# Mutating a minibinder against a Tail X family protein

The target is a Tail X family protein from Gammaproteobacteria.

Target sequence: MKTIRSRDGDTISNILLLGLGRNDDEAEEALFEQNPGLEQHGPVLPAGVVIFLPTMPEKAPETVVNIWD

Starting binder: SMYNELLEELLEVAAELKEVVKDDPEDVRFVRKLINFIEDVRDKGKSLDDLKMSVKMVRRQMRDNEEALEIIDELQEILKKFN

In silico complex, binder last:
Amino acid sequence: MKTIRSRDGDTISNILLLGLGRNDDEAEEALFEQNPGLEQHGPVLPAGVVIFLPTMPEKAPETVVNIWD
Amino acid sequence: SMYNELLEELLEVAAELKEVVKDDPEDVRFVRKLINFIEDVRDKGKSLDDLKMSVKMVRRQMRDNEEALEIIDELQEILKKFN
């Protein structure tokens, strides 16, 4: 399990994108589930917050649209 | 302007949320932070994306409060109008 430590001014959005490579709703939920109480800091973090980076599942393969149906 | 009108609407709805949760000091603290962030967007040019995240974090805090969630839905609908 990877962790990072925030710097003053790090945003939740930046952590999602730079730490997980994703900023979709699923990634947001996973981050908050792994870090109870993270929401108390607001969207811009103070320095020194330890953040546990969840392991994200691989995206489902794209669904092939069958144009013959 | 439309931008300023939407920010003032956000402040009005946030005040309504604060009233709804007034008996829970922790929830009041979350709403107060949200109001401060809306003002920072208006006055200090803070990011709308971070404001949208702030509303999601408030929603998570109040996820078991149906009355609060209805008002938070209003906040999120207003935020969609900025684009």

All structures and binding effects here come from a computer model, not from measurements.

## Round 1: Asp50Gln, Met53Leu and Ser54Phe

All three sit in binder helix 3 and touch the target's Pro43. Asp50 also meets target Thr11, and Met53 meets target Ile12, Glu28 and Phe32. Predicted affinity is about the same, so the starting design stays. Phe54 adds target Gly42, while Gln50 keeps only Pro43 and Leu53 only Ile12, so gains and losses may cancel.

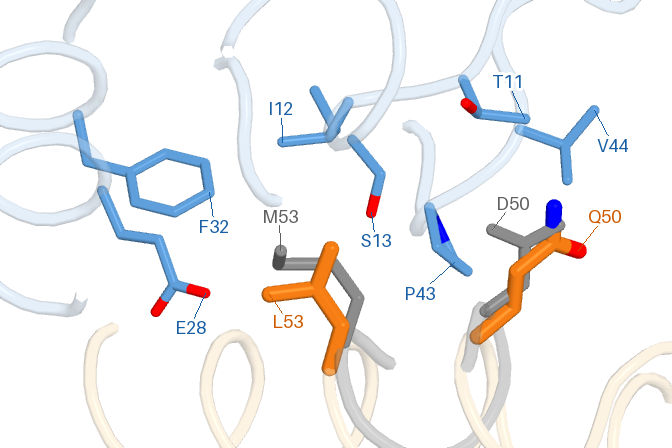
Met53Leu and Asp50Gln near target Thr11, Ile12 and Pro43, with old side chains gray, new ones orange and the target blue. Dashes in these pictures mark polar contacts in a single prediction; only those that persist from model to model count as bonds in the text.

## Round 2: Met57Ile

Met57, in helix 3, lies against target Ile12, Phe32, Glu39, Gly42 and Pro43. The model finds the variant about as likely to bind, and methionine stays. Isoleucine loses only Ile12, apparently covering enough of this largely nonpolar patch.

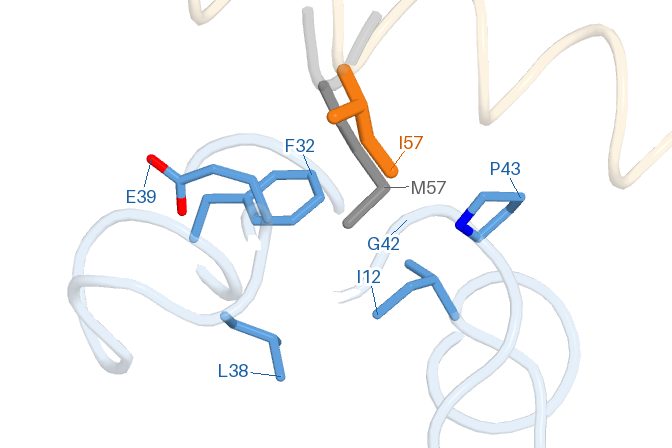
Met57Ile among target Ile12, Phe32, Glu39 and Pro43.

## Round 3: Ser54Asp

The binder's Ser54 rests against target Pro43. With aspartate there, predicted affinity is far higher, and this becomes the best design so far. Asp54 touches the same proline and gains no partner, so the contacts do not explain the jump.

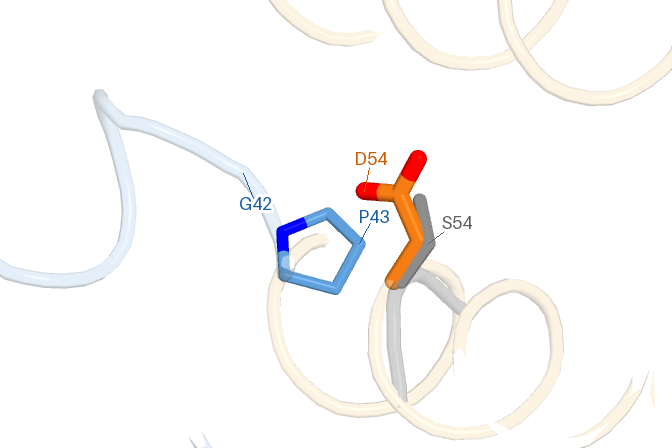
Ser54Asp beside target Gly42 and Pro43.

## Round 4: Arg60Phe

In the best design so far, Arg60 of helix 3 leans on target Phe32. The mutant is a far poorer predicted binder and is dropped. Phe60 reaches target Glu33 and Glu39 as well as Phe32, while binder Asp50 shifts from target Thr11 to Val44. Losing a positive charge among glutamates may be costly in this version of the binder.

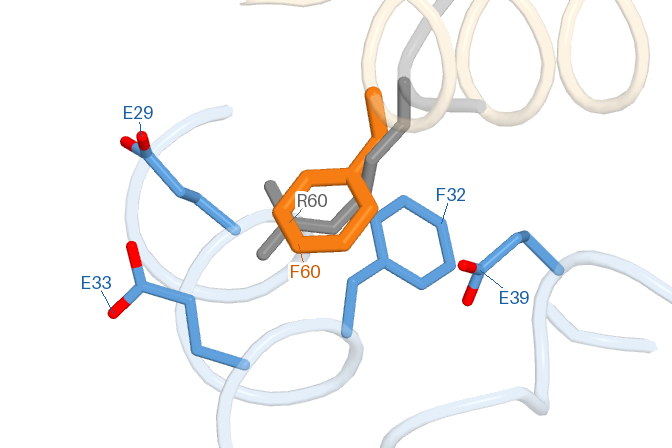
Arg60Phe with target Glu29, Phe32, Glu33 and Glu39.

## Round 5: Lys46Ala

Lys46 sits in a binder loop, with no lasting target contact. By the model, the alanine version is more likely to bind, and it is carried forward. Ala46 makes no steady contact either, so any effect is presumably indirect.

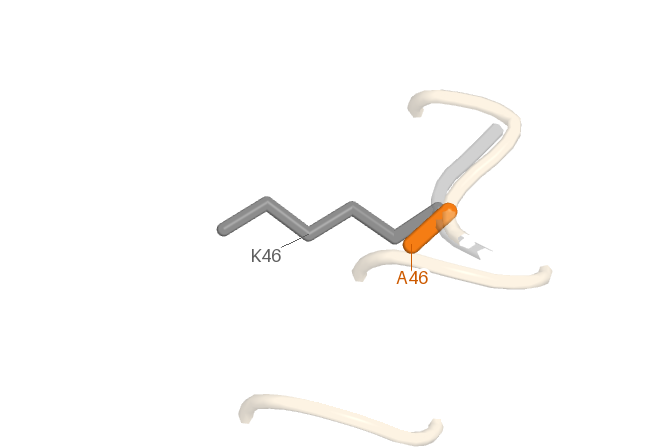
Lys46Ala, with no target residue close enough to draw.

## Round 6: Tyr3Gln and Asp54Phe

Tyr3, in helix 1, has no stable partner on the target, while Asp54 touches target Pro43. Predicted affinity is lower, and neither mutation is kept. Gln3 remains off the interface, and Phe54 contacts target Gly42 and Pro43. Either mutation could be responsible.

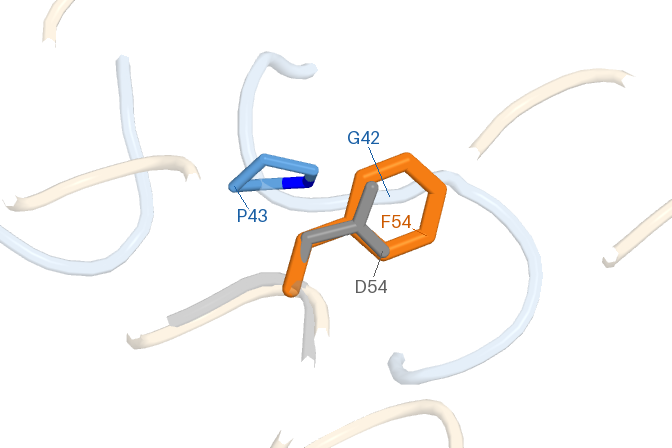
Asp54Phe next to target Gly42 and Pro43.

## Round 7: Phe30Leu and Asp54Phe

Phe30, in helix 2, lies against target Glu39 and Gln40, and Asp54 still meets target Pro43. This pair gives a better predicted binder, and both mutations are kept. Leu30 retains only Gln40, and Phe54 again covers target Gly42 and Pro43. The contrast with round 6 suggests that the accompanying mutation matters, though the phenylalanine's own contribution is unknown.

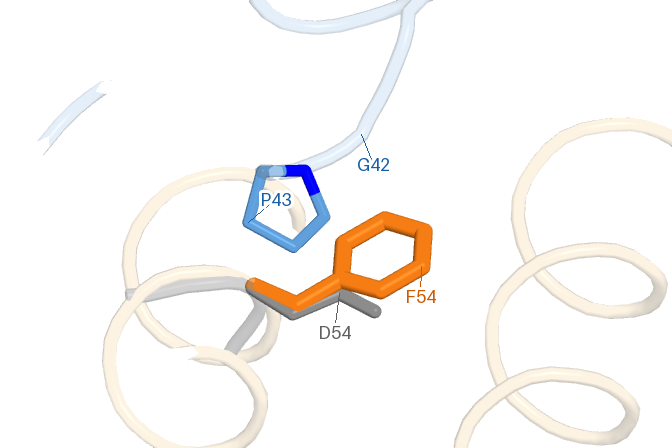
Asp54Phe against target Gly42 and Pro43.

## Round 8: Glu26Lys and Ala46Lys

Glu26, in helix 2, only grazes target Gln40, and the loop's Ala46 is off the interface. Predicted affinity hardly moves, so the best design so far stands. Lys26 settles against Gln40, while Lys46 finds no steady partner. A gain at position 26 might offset the reversal of round 5.

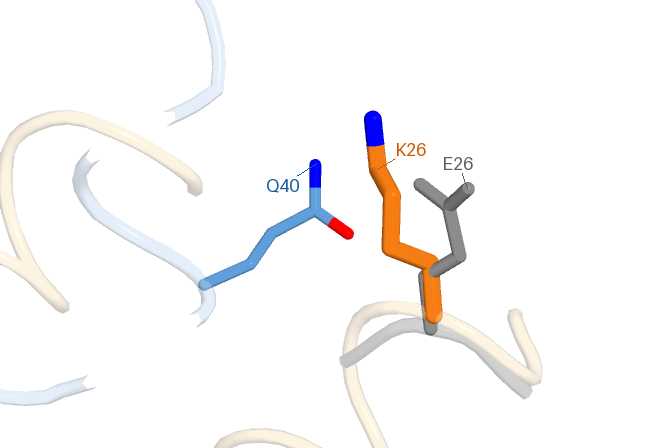
Glu26Lys near target Gln40.

## Round 9: Leu10Met, Arg60Phe and Gln61Ala

Leu10, in helix 1, makes no steady target contact. Arg60 now touches target Phe32 and forms salt bridges with target Glu29 and Glu39, and its neighbor Gln61 hydrogen-bonds to target Gln40. The model rates the triple mutant more likely to bind, making it the best design so far.

Phe60 lies against target Phe32 and Glu33, Ala61 meets Glu39, and Met10 stays off the interface. Binder Leu30 moves from Gln40 to Glu39, and binder Lys33 now rests against Gln40 instead of hydrogen-bonding to its backbone. Since Arg60Phe alone fares badly in round 4, context seems decisive. The smaller Ala61 may let the ring settle, but Met10 or the mutations kept in between could also contribute.

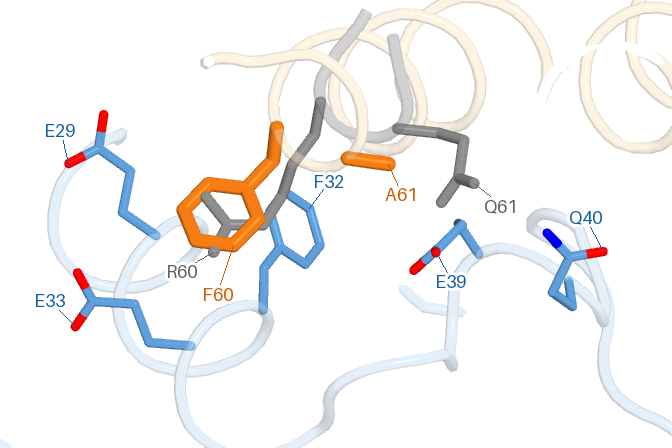
Arg60Phe and Gln61Ala with target Glu29, Phe32, Glu33, Glu39 and Gln40.

## Round 10: Met57Glu

Met57 now spans target Ile12, Phe32, Leu38, Glu39, Gly42 and Pro43. Glutamate makes predicted affinity far lower and is discarded. The model cannot place this binder reliably, plausibly because a negative charge would be buried in a nonpolar patch beside Glu39.

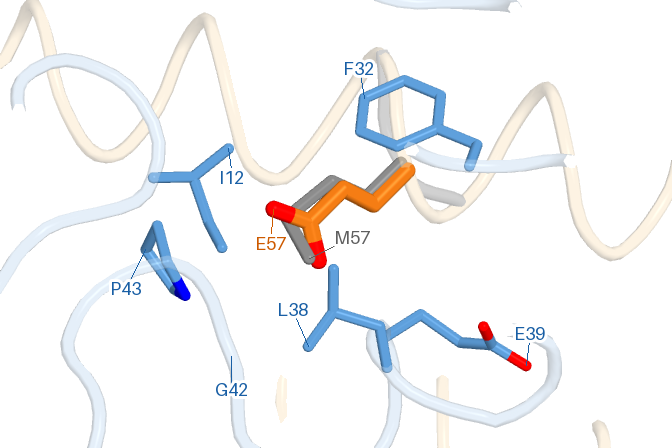
Met57Glu, overlaid on the earlier design's pose, among target Ile12, Phe32, Leu38 and Glu39.

## Round 11: Leu30Asn and Met57Ile

Leu30 touches target Glu39, and Met57 fills the patch around target Phe32. The result is a far poorer predicted binder and is not kept. Its placement is too uncertain to read contacts from. Met57Ile is tolerated in round 2, which casts suspicion on asparagine, a weak helix former, but isoleucine may also suit the altered interface less well.

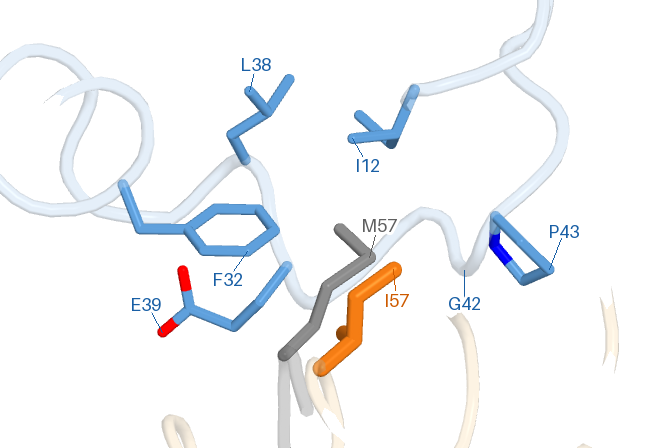
Met57Ile with target Ile12, Phe32, Leu38 and Pro43.

## Round 12: Leu30Lys

Leu30, against target Glu39, now changes alone. The design is about equally likely to bind, by the model, and leucine stays. Lys30 keeps that contact and adds a salt bridge to Glu39, whose benefit may be offset by the cost of pulling the charges out of water.

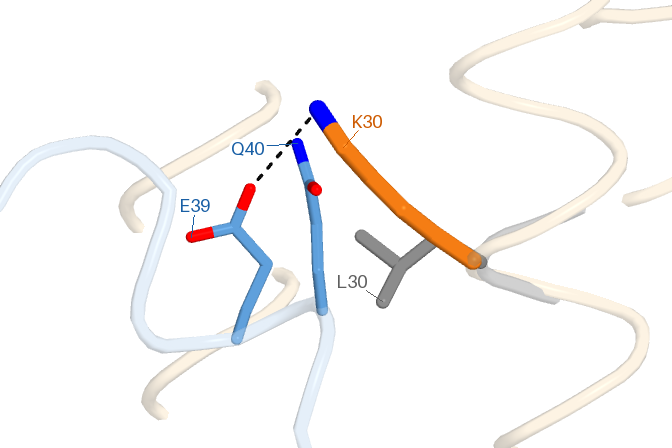
Leu30Lys beside target Glu39 and Gln40.

## Round 13: Met53Arg

The binder's Met53 nestles among target Ile12, Glu28 and Pro43. Predicted affinity falls steeply, so methionine remains. No trustworthy arrangement of the complex emerges. Despite the nearby Glu28, the site is probably too tight and nonpolar for arginine.

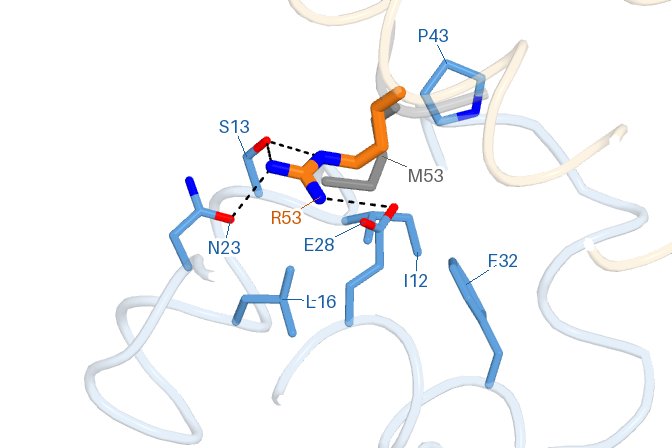
Met53Arg among target Ile12, Leu16, Glu28, Phe32 and Pro43.

## Round 14: Asp50Ser, Met53Phe and Lys56Arg

Along helix 3, Asp50 touches target Thr11, Pro43 and Val44, Met53 sits by target Ile12, and Lys56 forms a salt bridge with target Glu28. The model finds this variant far less likely to bind, and it is set aside. Its docking is uncertain. A rigid ring at 53 may crowd the site, though the other mutations could share the blame.

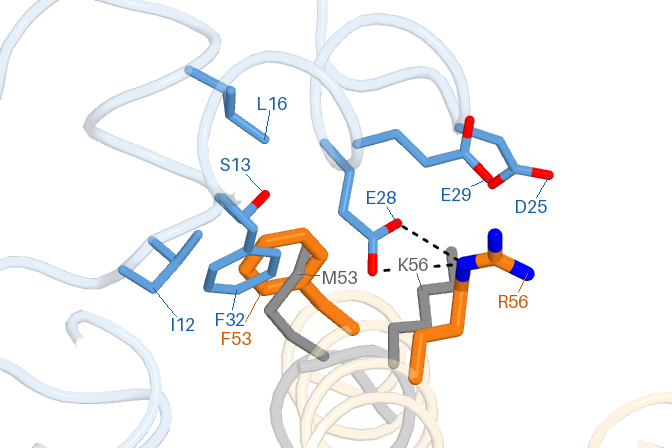
Met53Phe and Lys56Arg near target Ile12, Asp25, Glu28 and Phe32.

## Round 15: Phe60Met

The binder's Phe60 rests on target Phe32 and Glu33. Methionine gives a far poorer predicted binder and is not adopted. Met60 touches only Phe32, and binder Lys56 loses its packing against target Glu28. A flexible chain probably covers this surface less well than a flat ring.

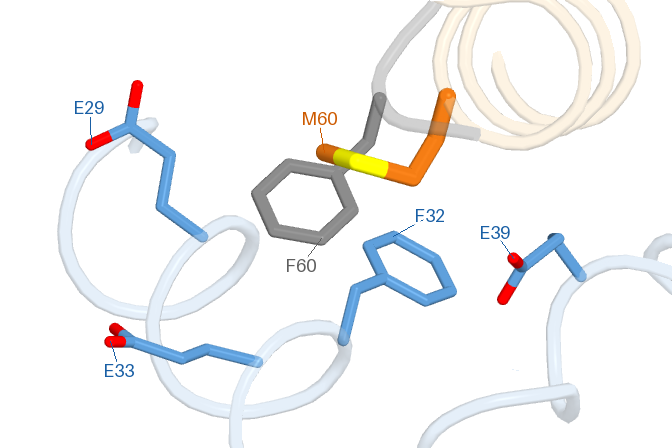
Phe60Met with target Glu29, Phe32, Glu33 and Glu39.

## Round 16: Phe60Leu

The same ring, on target Phe32 and Glu33, becomes leucine. Predicted affinity is lower, so Phe60 stays. Leu60 holds Phe32 and trades Glu33 for target Glu39, while binder Lys33 regains its hydrogen bond to the backbone of target Gln40. These adjustments may be why leucine costs less than methionine.

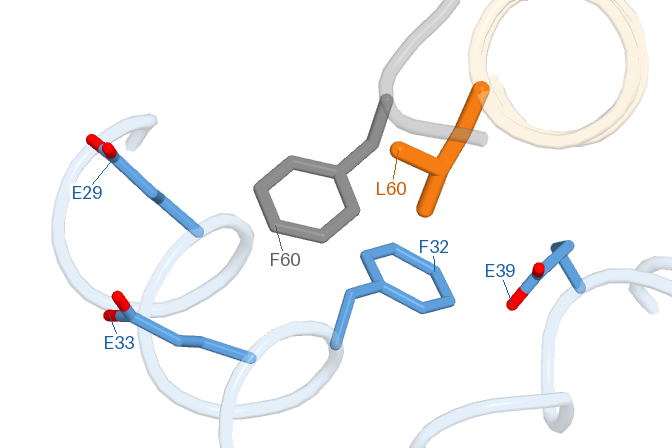
Phe60Leu near target Phe32, Glu33 and Glu39.

## Round 17: Lys33Gln and Met57Leu

Lys33, in helix 2, leans on target Gln40, and Met57 reaches from target Ile12 to Pro43. By the model, the pair is far less likely to bind, and it is dropped. Gln33 only brushes the target from Glu39 to Gly42, and Leu57 loses target Ile12, Gly42 and Pro43. Branched leucine may lack methionine's reach, but neither mutation is tested alone.

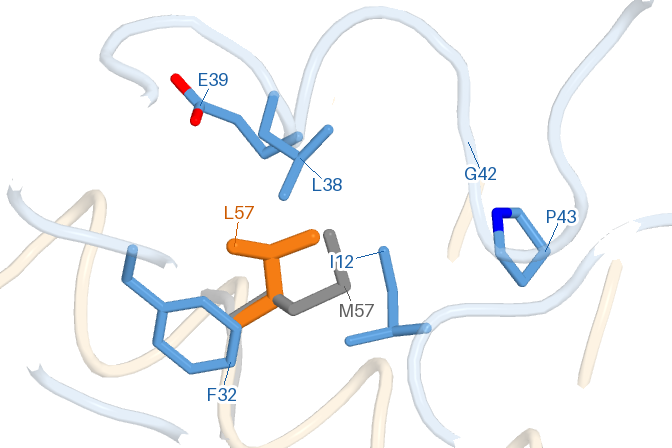
Met57Leu among target Ile12, Phe32, Leu38, Gly42 and Pro43.

## Round 18: Lys33Leu, Met53Val and Phe60Ala

Lys33 touches target Gln40; Met53 meets target Ile12, Glu28 and Pro43; and Phe60 covers target Phe32 and Glu33. Predicted affinity is far lower, and none of the mutations is kept. Leu33 still reaches Gln40, but Val53 retains only Ile12 and Ala60 only Phe32. New hydrogen bonds from binder Arg29 to Gln40 apparently cannot replace the lost packing.

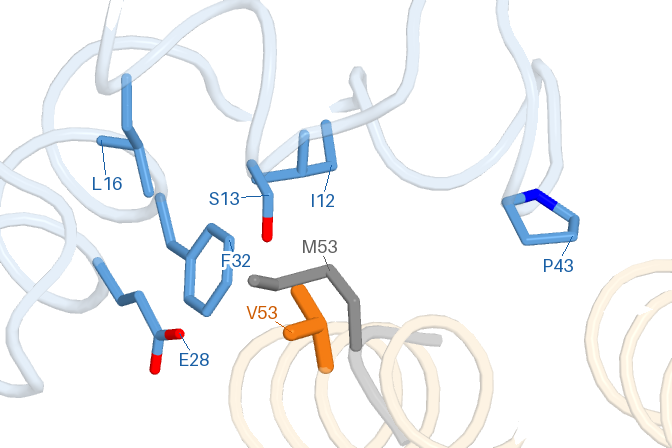
Met53Val with target Ile12, Glu28, Phe32 and Pro43.

## The best design and what the target wants

The best design overall comes from round 9 and is a far better predicted binder than the start. It carries Leu10Met, Phe30Leu, Lys46Ala, Ser54Phe, Arg60Phe and Gln61Ala.

Final sequence: SMYNELLEEMLEVAAELKEVVKDDPEDVRLVRKLINFIEDVRDKGASLDDLKMFVKMVRFAMRDNEEALEIIDELQEILKKFN

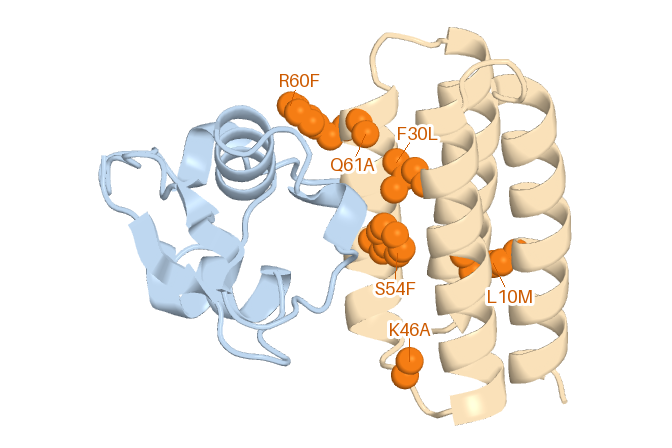
The final complex, with the target pale blue, the binder pale orange and side chains that differ from the start as orange spheres.

The predictions favor a binder whose helix 3 lays nonpolar side chains across target Ile12, Phe32, Leu38 and Pro43. Long, flexible methionine suits binder positions 53 and 57, although the starting design tolerates Ile57, or Leu53 alongside other mutations. At 60, phenylalanine beats leucine and methionine in the final setting, which includes Ala61, but loses to arginine in an earlier one.

Around this core, the favored binder has Asp50, Phe54 and Phe37 against the target's Pro43 loop, Lys56 paired with target Glu28, and Lys33 beside target Gln40. Position 30 accepts leucine or lysine, and both aspartate and phenylalanine at 54 appear in improved designs.

The predictions argue against Arg53, Glu57 and combinations that thin the packing at 53, 57 or 60. An extra salt bridge or hydrogen bond at the rim does not by itself ensure higher predicted affinity.